Biochemist: The starting design is a 63-residue minibinder: SPSIRRYRFPYEEGVYFDLIEDKSKGRLRIEYENKNPNHPDDGELPPEAMRALRAFMRERAAQ

Its target is a polymer-forming cytoskeletal protein from Pseudomonadota, or possibly one domain of it: MLGNRSKTNPVATPAETTSLIAGGTQIRGDVTFNGRLHVDGSVEGALLGEGDNAVLTLSNSARIKGEITAPHVVINGEVNGDVTATQRLELAAGARVEGNVYYKVMEMSAGAQINGKIVHRAEPPRQLAAPGGAGEGADEFALSGAAST

Predicted structure:
């Protein structure tokens, strides 16, 4: 009998762990989380969701000044900074983003606003440079991008 | 179908941005399709697609 009673059976660390930054709370500094983070308050700093299942949810009262990076991001509040959602980004009607948005899949509800670029990225880069595709970093080729591959 | 509409914006050969409008829910999904294995996976939403996005947001706000 290998692992008798064992916490190893539940491979999934419970994703029901939720952290809350309540309304009226202000954080100055970087916040790193895994699991779910729900923000009603203010953060001045970077928000980093670690792990494939991290979920950041910003309510309509949330105010973020800084960068956001997480796999799943749901915004219904104010962000002054860039947002990187490596898996999914959802902008609800109250969302106001001043900065660039990097996404894999995104949805917007009518009323949401983005002042910045909207840039698709399929996945975070692997740890390695392109093995044979080196030509893309082409020099003057970038100057006449339409004229080439 | 009746409430779902897809607008496809070509970016390069085999590479597309799709705006998928759900009029019944007032939502817009933005998808990227890359069937060209030699193309980088990064792409900025092109101006034509950005104009369509903003037109959608303005139209729903007026309703």
């Amino acid at each position: 009998m290998l692992g008798n009673r064992s916490k190893t059976n539940p491979v999934a660390t419970p994703a029901e762990t939720t952290s809350l930054i309540a309304g009226g709370t202000q954080i100055r500094g970087d916040v790193t989380f895994n699991g779910r983070l729900h923000v009603d308050g203010s953060v001045e700093g970077a928000l980093l969701g670690e792990g494939d299942n991290a979920v950041l949810t910003l309510s309509n009262s949330a105010r973020i000044k800084g960068e956001i990076t997480a796999p799943h991001v749901v915004i219904n509040g104010e962000v002054n900074g860039d947002v990187t959602a490596t898996q999914r980004l959802e902008l609800a009607a109250g969302a106001r983003v001043e900065g660039n948005v990097y996404y894999k899949v995104m949805e917007m509800s009518a009323g949401a606003q983005i002042n910045g670029k909207i840039v698709h990225r399929a996945e975070p880069p692997r740890q390695l440079a392109a093995p044979g595709g080196a030509g893309e970093g082409a020099d003057e080729f970038a100057l006449s991008g339409a004229a080439s591959t | 179908s009746p409430s779902i509409r897809r607008y496809r914006f070509p970016y390069e050969e085999g590479v597309y941005f799709d705006l998928i409008e759900d009029k019944s829910k007032g939502r817009l999904r933005i998808e990227y399709e890359n069937k060209n294995p030699n193309h980088p996976d990064d792409g900025e939403l092109p101006p034509e697609a950005m104009r369509a996005l903003r037109a959608f947001m303005r139209e729903r706000a007026a309703q």

How does the binder sit?

Structural biologist: All the structures and outcomes here are computed predictions, with no binding measured by experiment. Residues numbered above 100 are the target's, and the rest are the binder's.

The binder pairs with the target through backbone hydrogen bonds. In its third strand, Gly26, Leu28 and Ile30 bond to target Ala110, Met108 and Met106. Gly43 in its fourth strand and Leu45 just beyond bond to His120 and Ile118. Its helix rests against Met108, Ser109, Ala110 and Ile118, while salt bridges join Arg27 and Arg29 to Glu107, and Asp42 to Arg121.

Biochemist: What does Gly43 to Ile do?

Structural biologist: Gly43 meets target His120 backbone to backbone. The swap is predicted to be neutral, so the starting design stays. The hydrogen bond survives, but the binder shifts: among other changes, Glu44 gains a salt bridge to Lys117 and Asp41 loses a hydrogen bond to His120. Gains and losses may cancel.

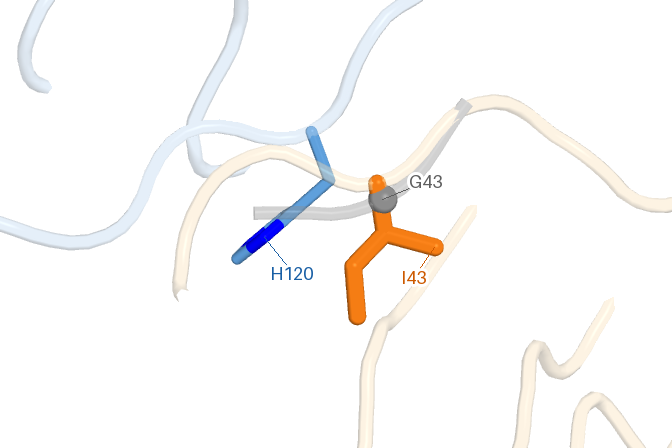
Gly43 to Ile beside target His120, with the old residue in gray, the new in orange and the target in blue. Each close-up shows one of several predicted models, with close polar atoms joined by dashes; the text goes by what most predictions agree on, which may be fewer bonds.

Biochemist: And Leu28 to Lys?

Structural biologist: Leu28 pairs with the backbone of target Met108. This mutant is far inferior by the score, and its placement on the target becomes uncertain. The leucine side chain may support the binder's hydrophobic core, where a charge would be costly.

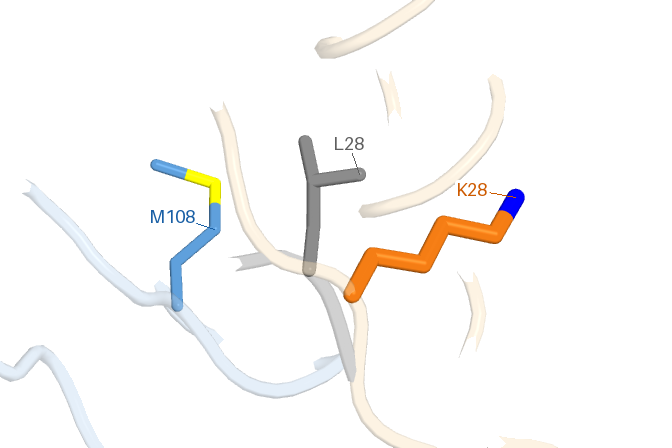
Leu28 to Lys, with target Met108.

Biochemist: What about Leu53 to Glu, in the helix?

Structural biologist: Leu53 lies against target Met108. The swap is predicted to be deleterious. No reliable bound arrangement emerges, so I can only infer that a carboxylate, which needs water or polar partners, is a poor neighbour for that methionine.

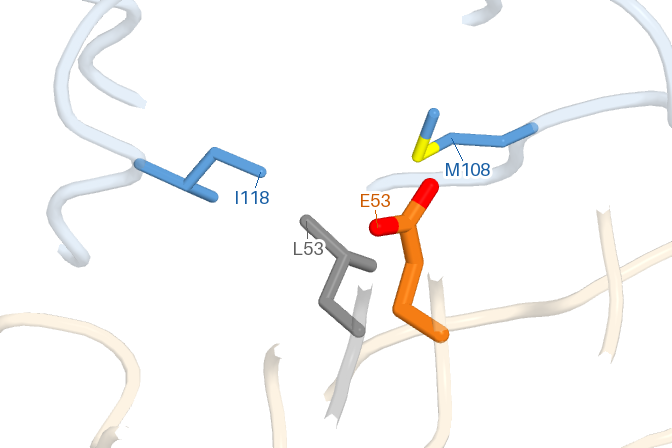
Leu53 to Glu near target Met108 and Ile118.

Biochemist: How does Ile30 to Phe fare?

Structural biologist: Ile30 touches target Tyr103 and Met106 from the third strand. The mutant outperforms the start in silico and becomes the best design so far, so Phe30 carries forward. It keeps those contacts and the backbone bond, and also reaches Met108. The larger ring probably fills this hydrophobic patch more completely.

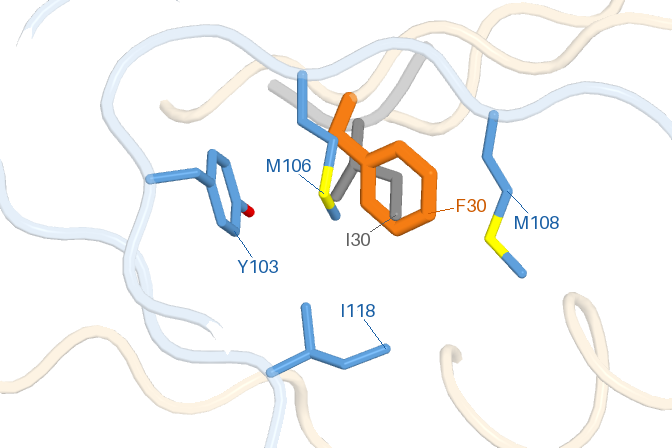
Ile30 to Phe among target Tyr103, Met106, Met108 and Ile118.

Biochemist: Further along that strand, what about Tyr32 to Leu?

Structural biologist: Tyr32 rests on target His120. With leucine, the design is inferior by the score to the best design so far. Leu32 still touches His120, so the contacts alone don't explain it, though a flat ring may fit the histidine better than a branched chain.

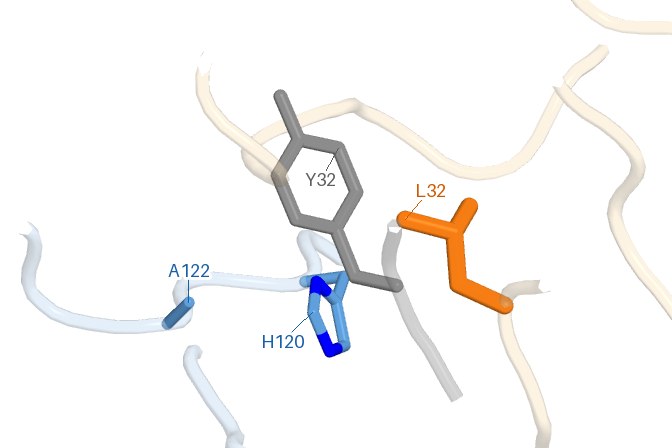
Tyr32 to Leu beside target His120 and Ala122.

Biochemist: What happens with Glu44 to Asp?

Structural biologist: Glu44, in the fourth strand, lies across target Lys117 and Val119. The swap is predicted to be strongly deleterious. Aspartate only grazes those residues and Ile118, and Leu53 loses contact with Met108. Since the charge is unchanged, the shorter reach is the likely cause.

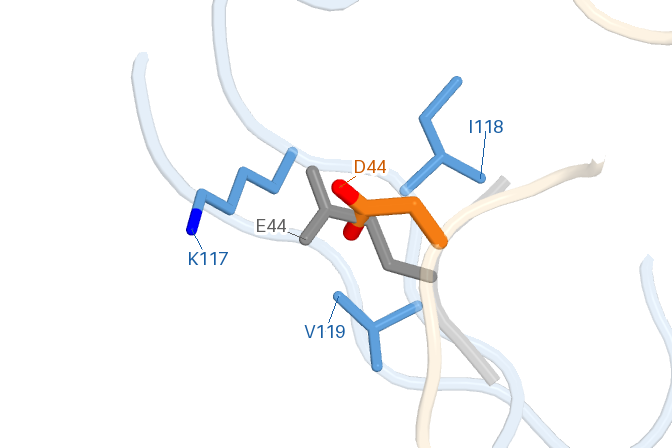
Glu44 to Asp, with target Lys117, Ile118 and Val119.

Biochemist: And Tyr7 to Phe, in the first strand?

Structural biologist: Tyr7 has no lasting contact with the target. The mutant is about level by the score and isn't kept. Phenylalanine doesn't engage the target either, so the hydroxyl seems to matter little.

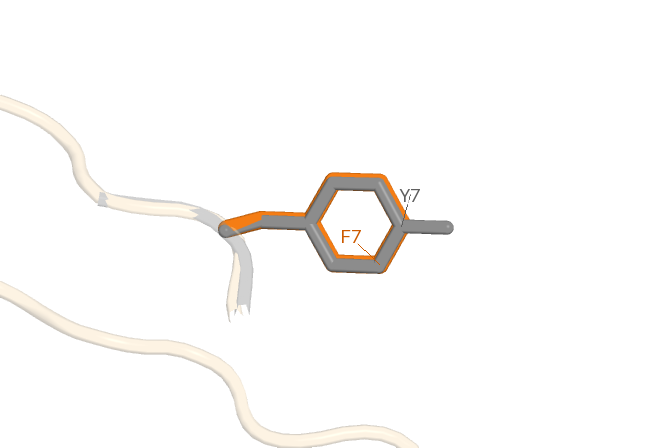
Tyr7 to Phe, with no target residue near enough to show.

Biochemist: What comes of Gly26 to Phe?

Structural biologist: Gly26 hydrogen-bonds to the backbone of target Ala110. The change is predicted to be neutral, and glycine stays. Phe26 makes the same bond and adds no contact, which suggests there is room for a ring but little for it to grip.

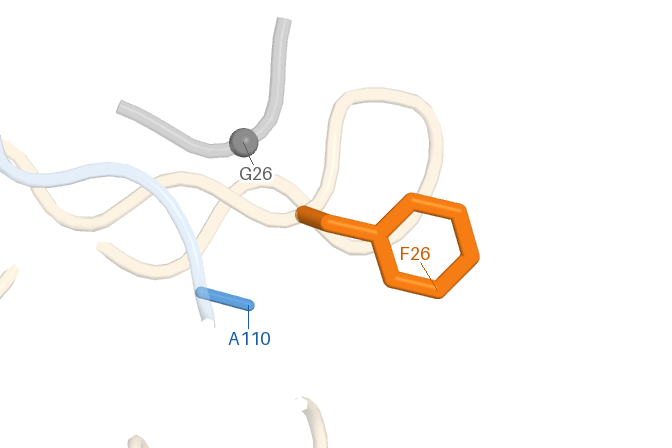
Gly26 to Phe next to target Ala110.

Biochemist: Back in the helix, what about Met57 to Tyr?

Structural biologist: Met57 covers target Met108, Ser109 and Ala110. This mutant underperforms in silico. Tyrosine keeps Met108 but trades the others for Gln113 and Ile114, hydrogen-bonding to the backbone of Ile114. That bond apparently doesn't make up for the flexible methionine's fit over Ser109 and Ala110.

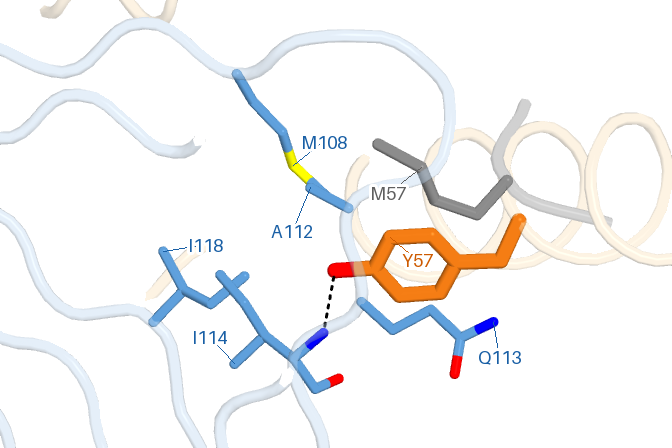
Met57 to Tyr among target Met108, Ala112, Gln113, Ile114 and Ile118.

Biochemist: How about Arg6 to Lys?

Structural biologist: Arg6, in the first strand, has no consistent target partner. The result is essentially unchanged by the score, so arginine remains. Lysine finds no partner either and keeps the charge, which may be why. Elsewhere, Asp42 gains a salt bridge to Arg121 and Phe56 loses contact with Ala110.

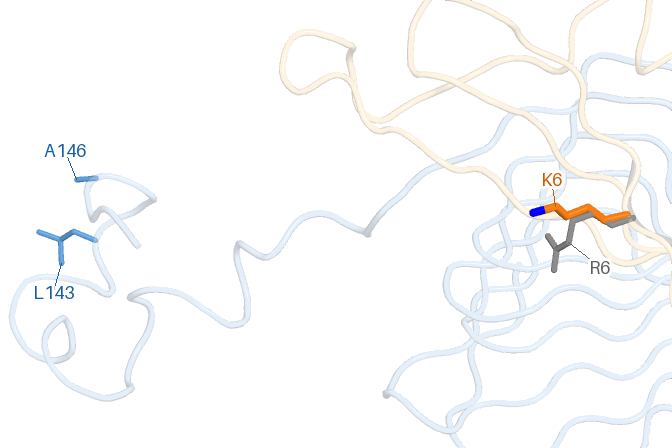
Arg6 to Lys, with target Leu143 and Ala146.

Biochemist: What does Glu44 to Gln give?

Structural biologist: The glutamate contacts target Lys117 and Val119, and replacing it is predicted to be deleterious. Glutamine holds both contacts, and Asp42 gains a hydrogen bond to Arg121, but Asp41 leaves Ala122, and Phe56 and Arg60 leave Ala110. Taken with the larger setback from aspartate, this suggests that length matters most and that a negative charge near Lys117 also helps.

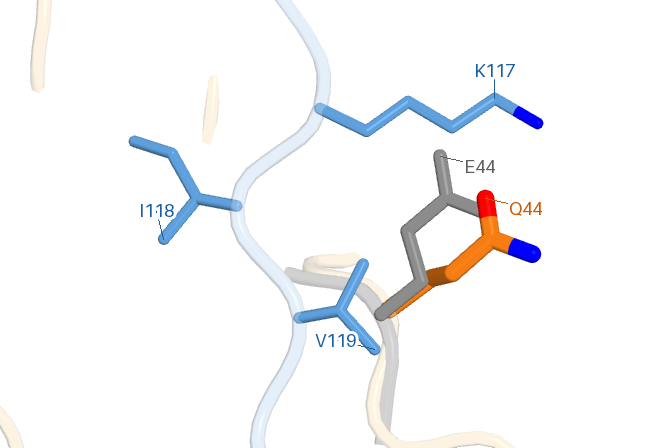
Glu44 to Gln alongside target Lys117, Ile118 and Val119.

Biochemist: And its neighbour, Leu45 to Gln?

Structural biologist: This loop leucine presses against target Ile118 and pairs with its backbone. The mutant underperforms by a wide margin in silico. Glutamine still touches Ile118 and forms a hydrogen bond to Tyr103, but the backbone pairing is gone. A polar amide probably sits badly in this hydrophobic spot and draws the main chain out of line.

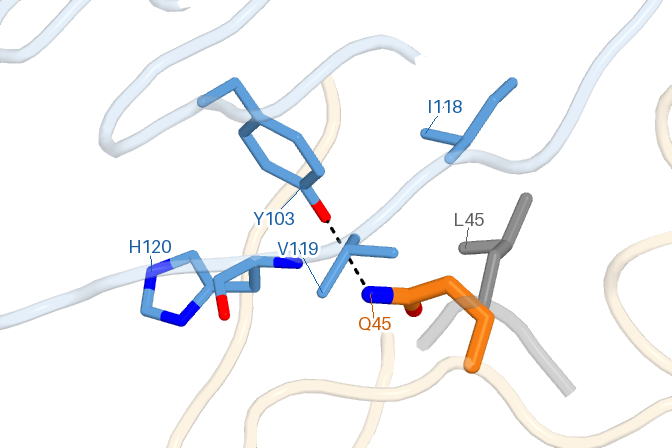
Leu45 to Gln among target Tyr103, Ile118, Val119 and His120.

Biochemist: What about Phe17 to Trp, in the second strand?

Structural biologist: Phe17 just brushes target Tyr103 and His120. Tryptophan is inferior by the score. It makes fuller contact with His120, so the contacts don't account for the result. Perhaps the bulkier ring crowds its neighbours in the binder.

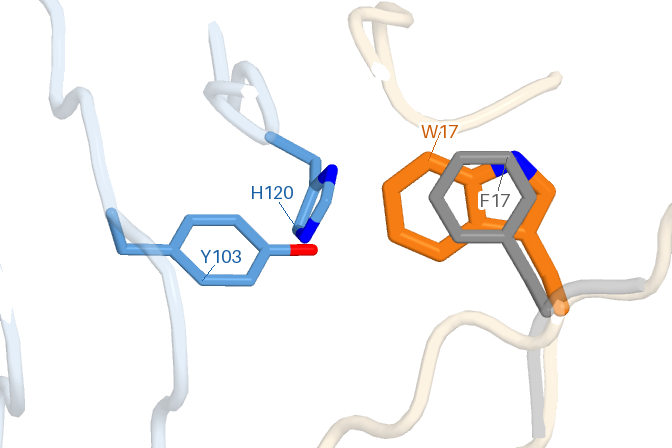
Phe17 to Trp near target Tyr103 and His120.

Biochemist: How does Phe30 to Met compare?

Structural biologist: Phe30 spans target Tyr103, Met106 and Met108. The methionine mutant underperforms the best design so far in silico. Met30 keeps the backbone bond but misses Met108, as isoleucine does, and the binder moves, exchanging contacts elsewhere. That supports the idea that the broad ring helps by covering the whole patch.

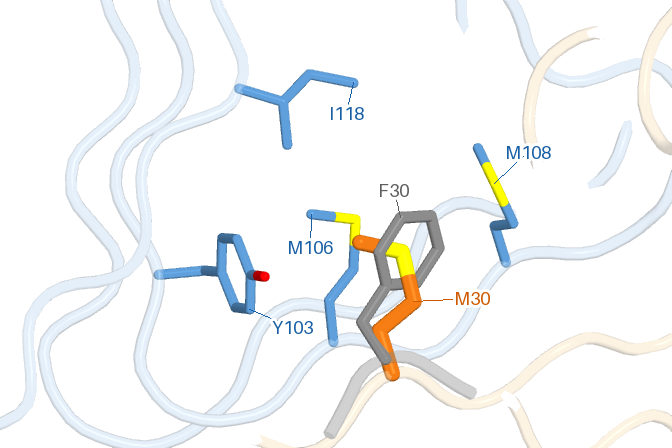
Phe30 to Met, with target Tyr103, Met106, Met108 and Ile118.

Biochemist: And Tyr32 to Ser?

Structural biologist: The tyrosine leans on target His120, and this swap is predicted to be deleterious. Serine still touches the histidine, but the binder resettles, with Glu44 leaving Val119 and forming a salt bridge to Lys117, and Leu45 meeting Tyr103. As neither leucine nor serine matches tyrosine, its aromatic face is probably what counts.

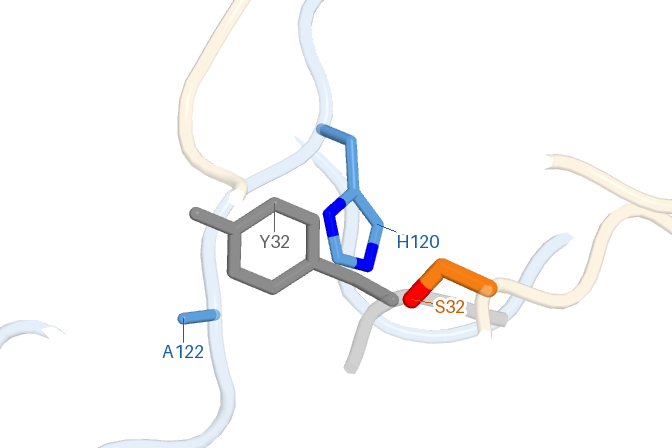
Tyr32 to Ser near target His120 and Ala122.

Biochemist: What happens with Leu28 to Ala?

Structural biologist: Leu28's link to the target is its backbone bond with Met108. Alanine is far inferior by the score, and no dependable binding position is predicted. Alanine adds no charge, so simply losing hydrophobic bulk seems enough to undermine this strand.

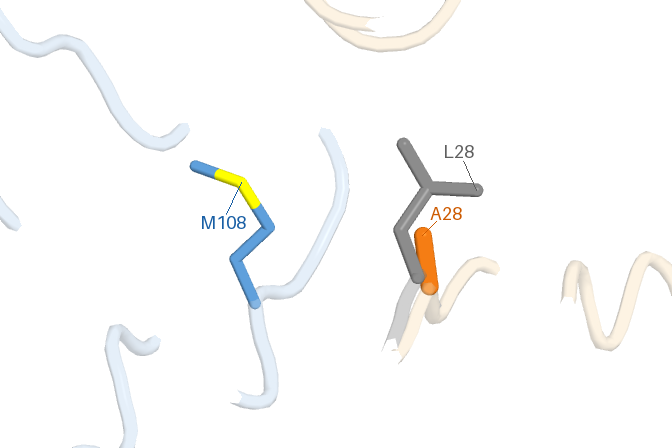
Leu28 to Ala beside target Met108.

Biochemist: What about Gly43 to Ser?

Structural biologist: Gly43 pairs the fourth strand with target His120. Serine is predicted to be beneficial and joins Phe30 in the best design so far. The backbone bond holds, Phe17 settles against His120, and Asp42 gains contact with Val119 and a salt bridge to Arg121, though Asp41 loses Ala122. A small side chain may steady the strand relative to flexible glycine, without the shift that comes with isoleucine.

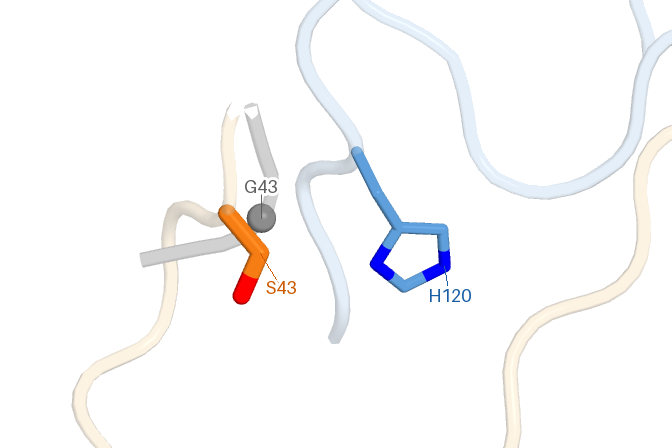
Gly43 to Ser next to target His120.

Biochemist: And Met50 to Arg?

Structural biologist: Met50, in the helix, rests on target Ile118. The mutant is superior by the score and becomes the best design so far, with Phe30 and Ser43 retained. Arginine still lies against Ile118 and adds hydrogen bonds to the backbone of Ile114 and Gly116. Its hydrocarbon stem likely stands in for methionine while its tip reaches free carbonyl oxygens.

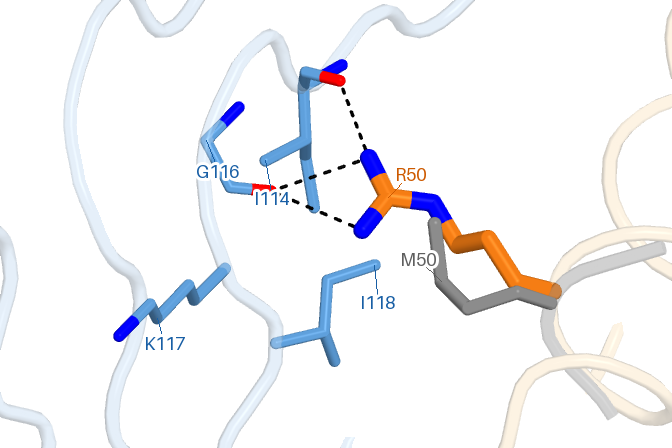
Met50 to Arg among target Ile114, Gly116, Lys117 and Ile118.

Biochemist: What does Leu28 to His do?

Structural biologist: Leu28 is still paired with target Met108 in this design. The swap is predicted to be strongly deleterious. Histidine keeps the pairing and adds a hydrogen bond to the backbone of Met108. However, Leu53 loses Met108, Phe17 loses His120, and Arg50 gives up its bond to Ile114 while meeting Lys117. As with lysine and alanine, removing leucine probably disturbs the packing behind the interface.

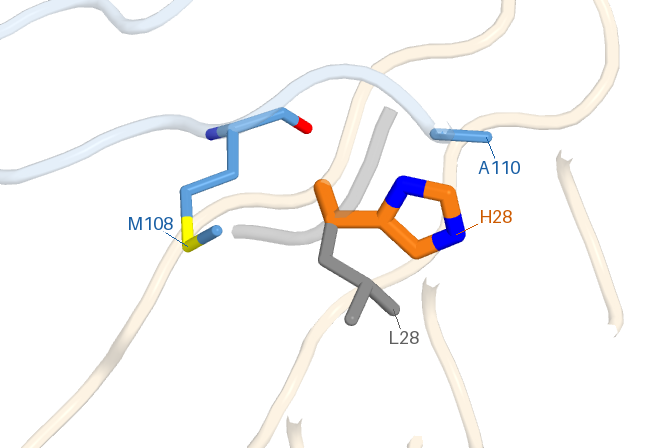
Leu28 to His, with target Met108 and Ala110.

Biochemist: Which design is best overall?

Structural biologist: The one combining Ile30 to Phe, Gly43 to Ser and Met50 to Arg. It is far superior to the start by the score, and its interface is predicted with confidence.

Its sequence is: SPSIRRYRFPYEEGVYFDLIEDKSKGRLRFEYENKNPNHPDDSELPPEARRALRAFMRERAAQ

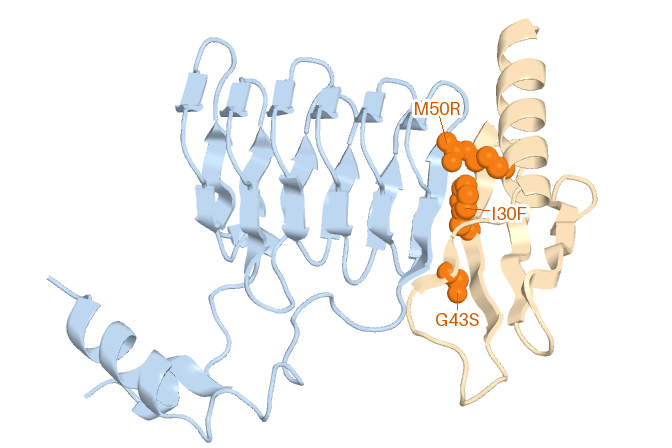
The final complex, with the target in pale blue, the binder in pale orange and the side chains of Phe30, Ser43 and Arg50 as orange spheres.

Biochemist: So what does this target want from a binder?

Structural biologist: The predictions favor backbone pairing along two stretches of the target: binder positions 26, 28 and 30 with Ala110, Met108 and Met106, and positions 43 and 45 with His120 and Ile118. Around that frame they favor hydrophobic cover, with phenylalanine at 30 across Tyr103, Met106 and Met108, leucine at 45 on Ile118, and leucine at 53 and methionine at 57 on Met108. Leucine is also strongly preferred at 28, probably as internal support.

Near His120, they favor tyrosine's ring at 32, phenylalanine over tryptophan at 17, and a small serine at 43. Long charged side chains suit places where they can also pack, as with glutamate at 44 beside Lys117 and arginine at 50 reaching over Ile118 to the target backbone. Arg27 and Asp42 supply salt bridges to Glu107 and Arg121, though no swap tests their worth.

The predictions argue against polar or charged replacements for the leucines at 28, 45 and 53, shortening 28 or 44, neutralizing 44, removing the rings at 30 and 32, and placing tyrosine at 57. In these mutants, a new side-chain hydrogen bond comes with a predicted gain only when the existing packing and backbone pairing survive.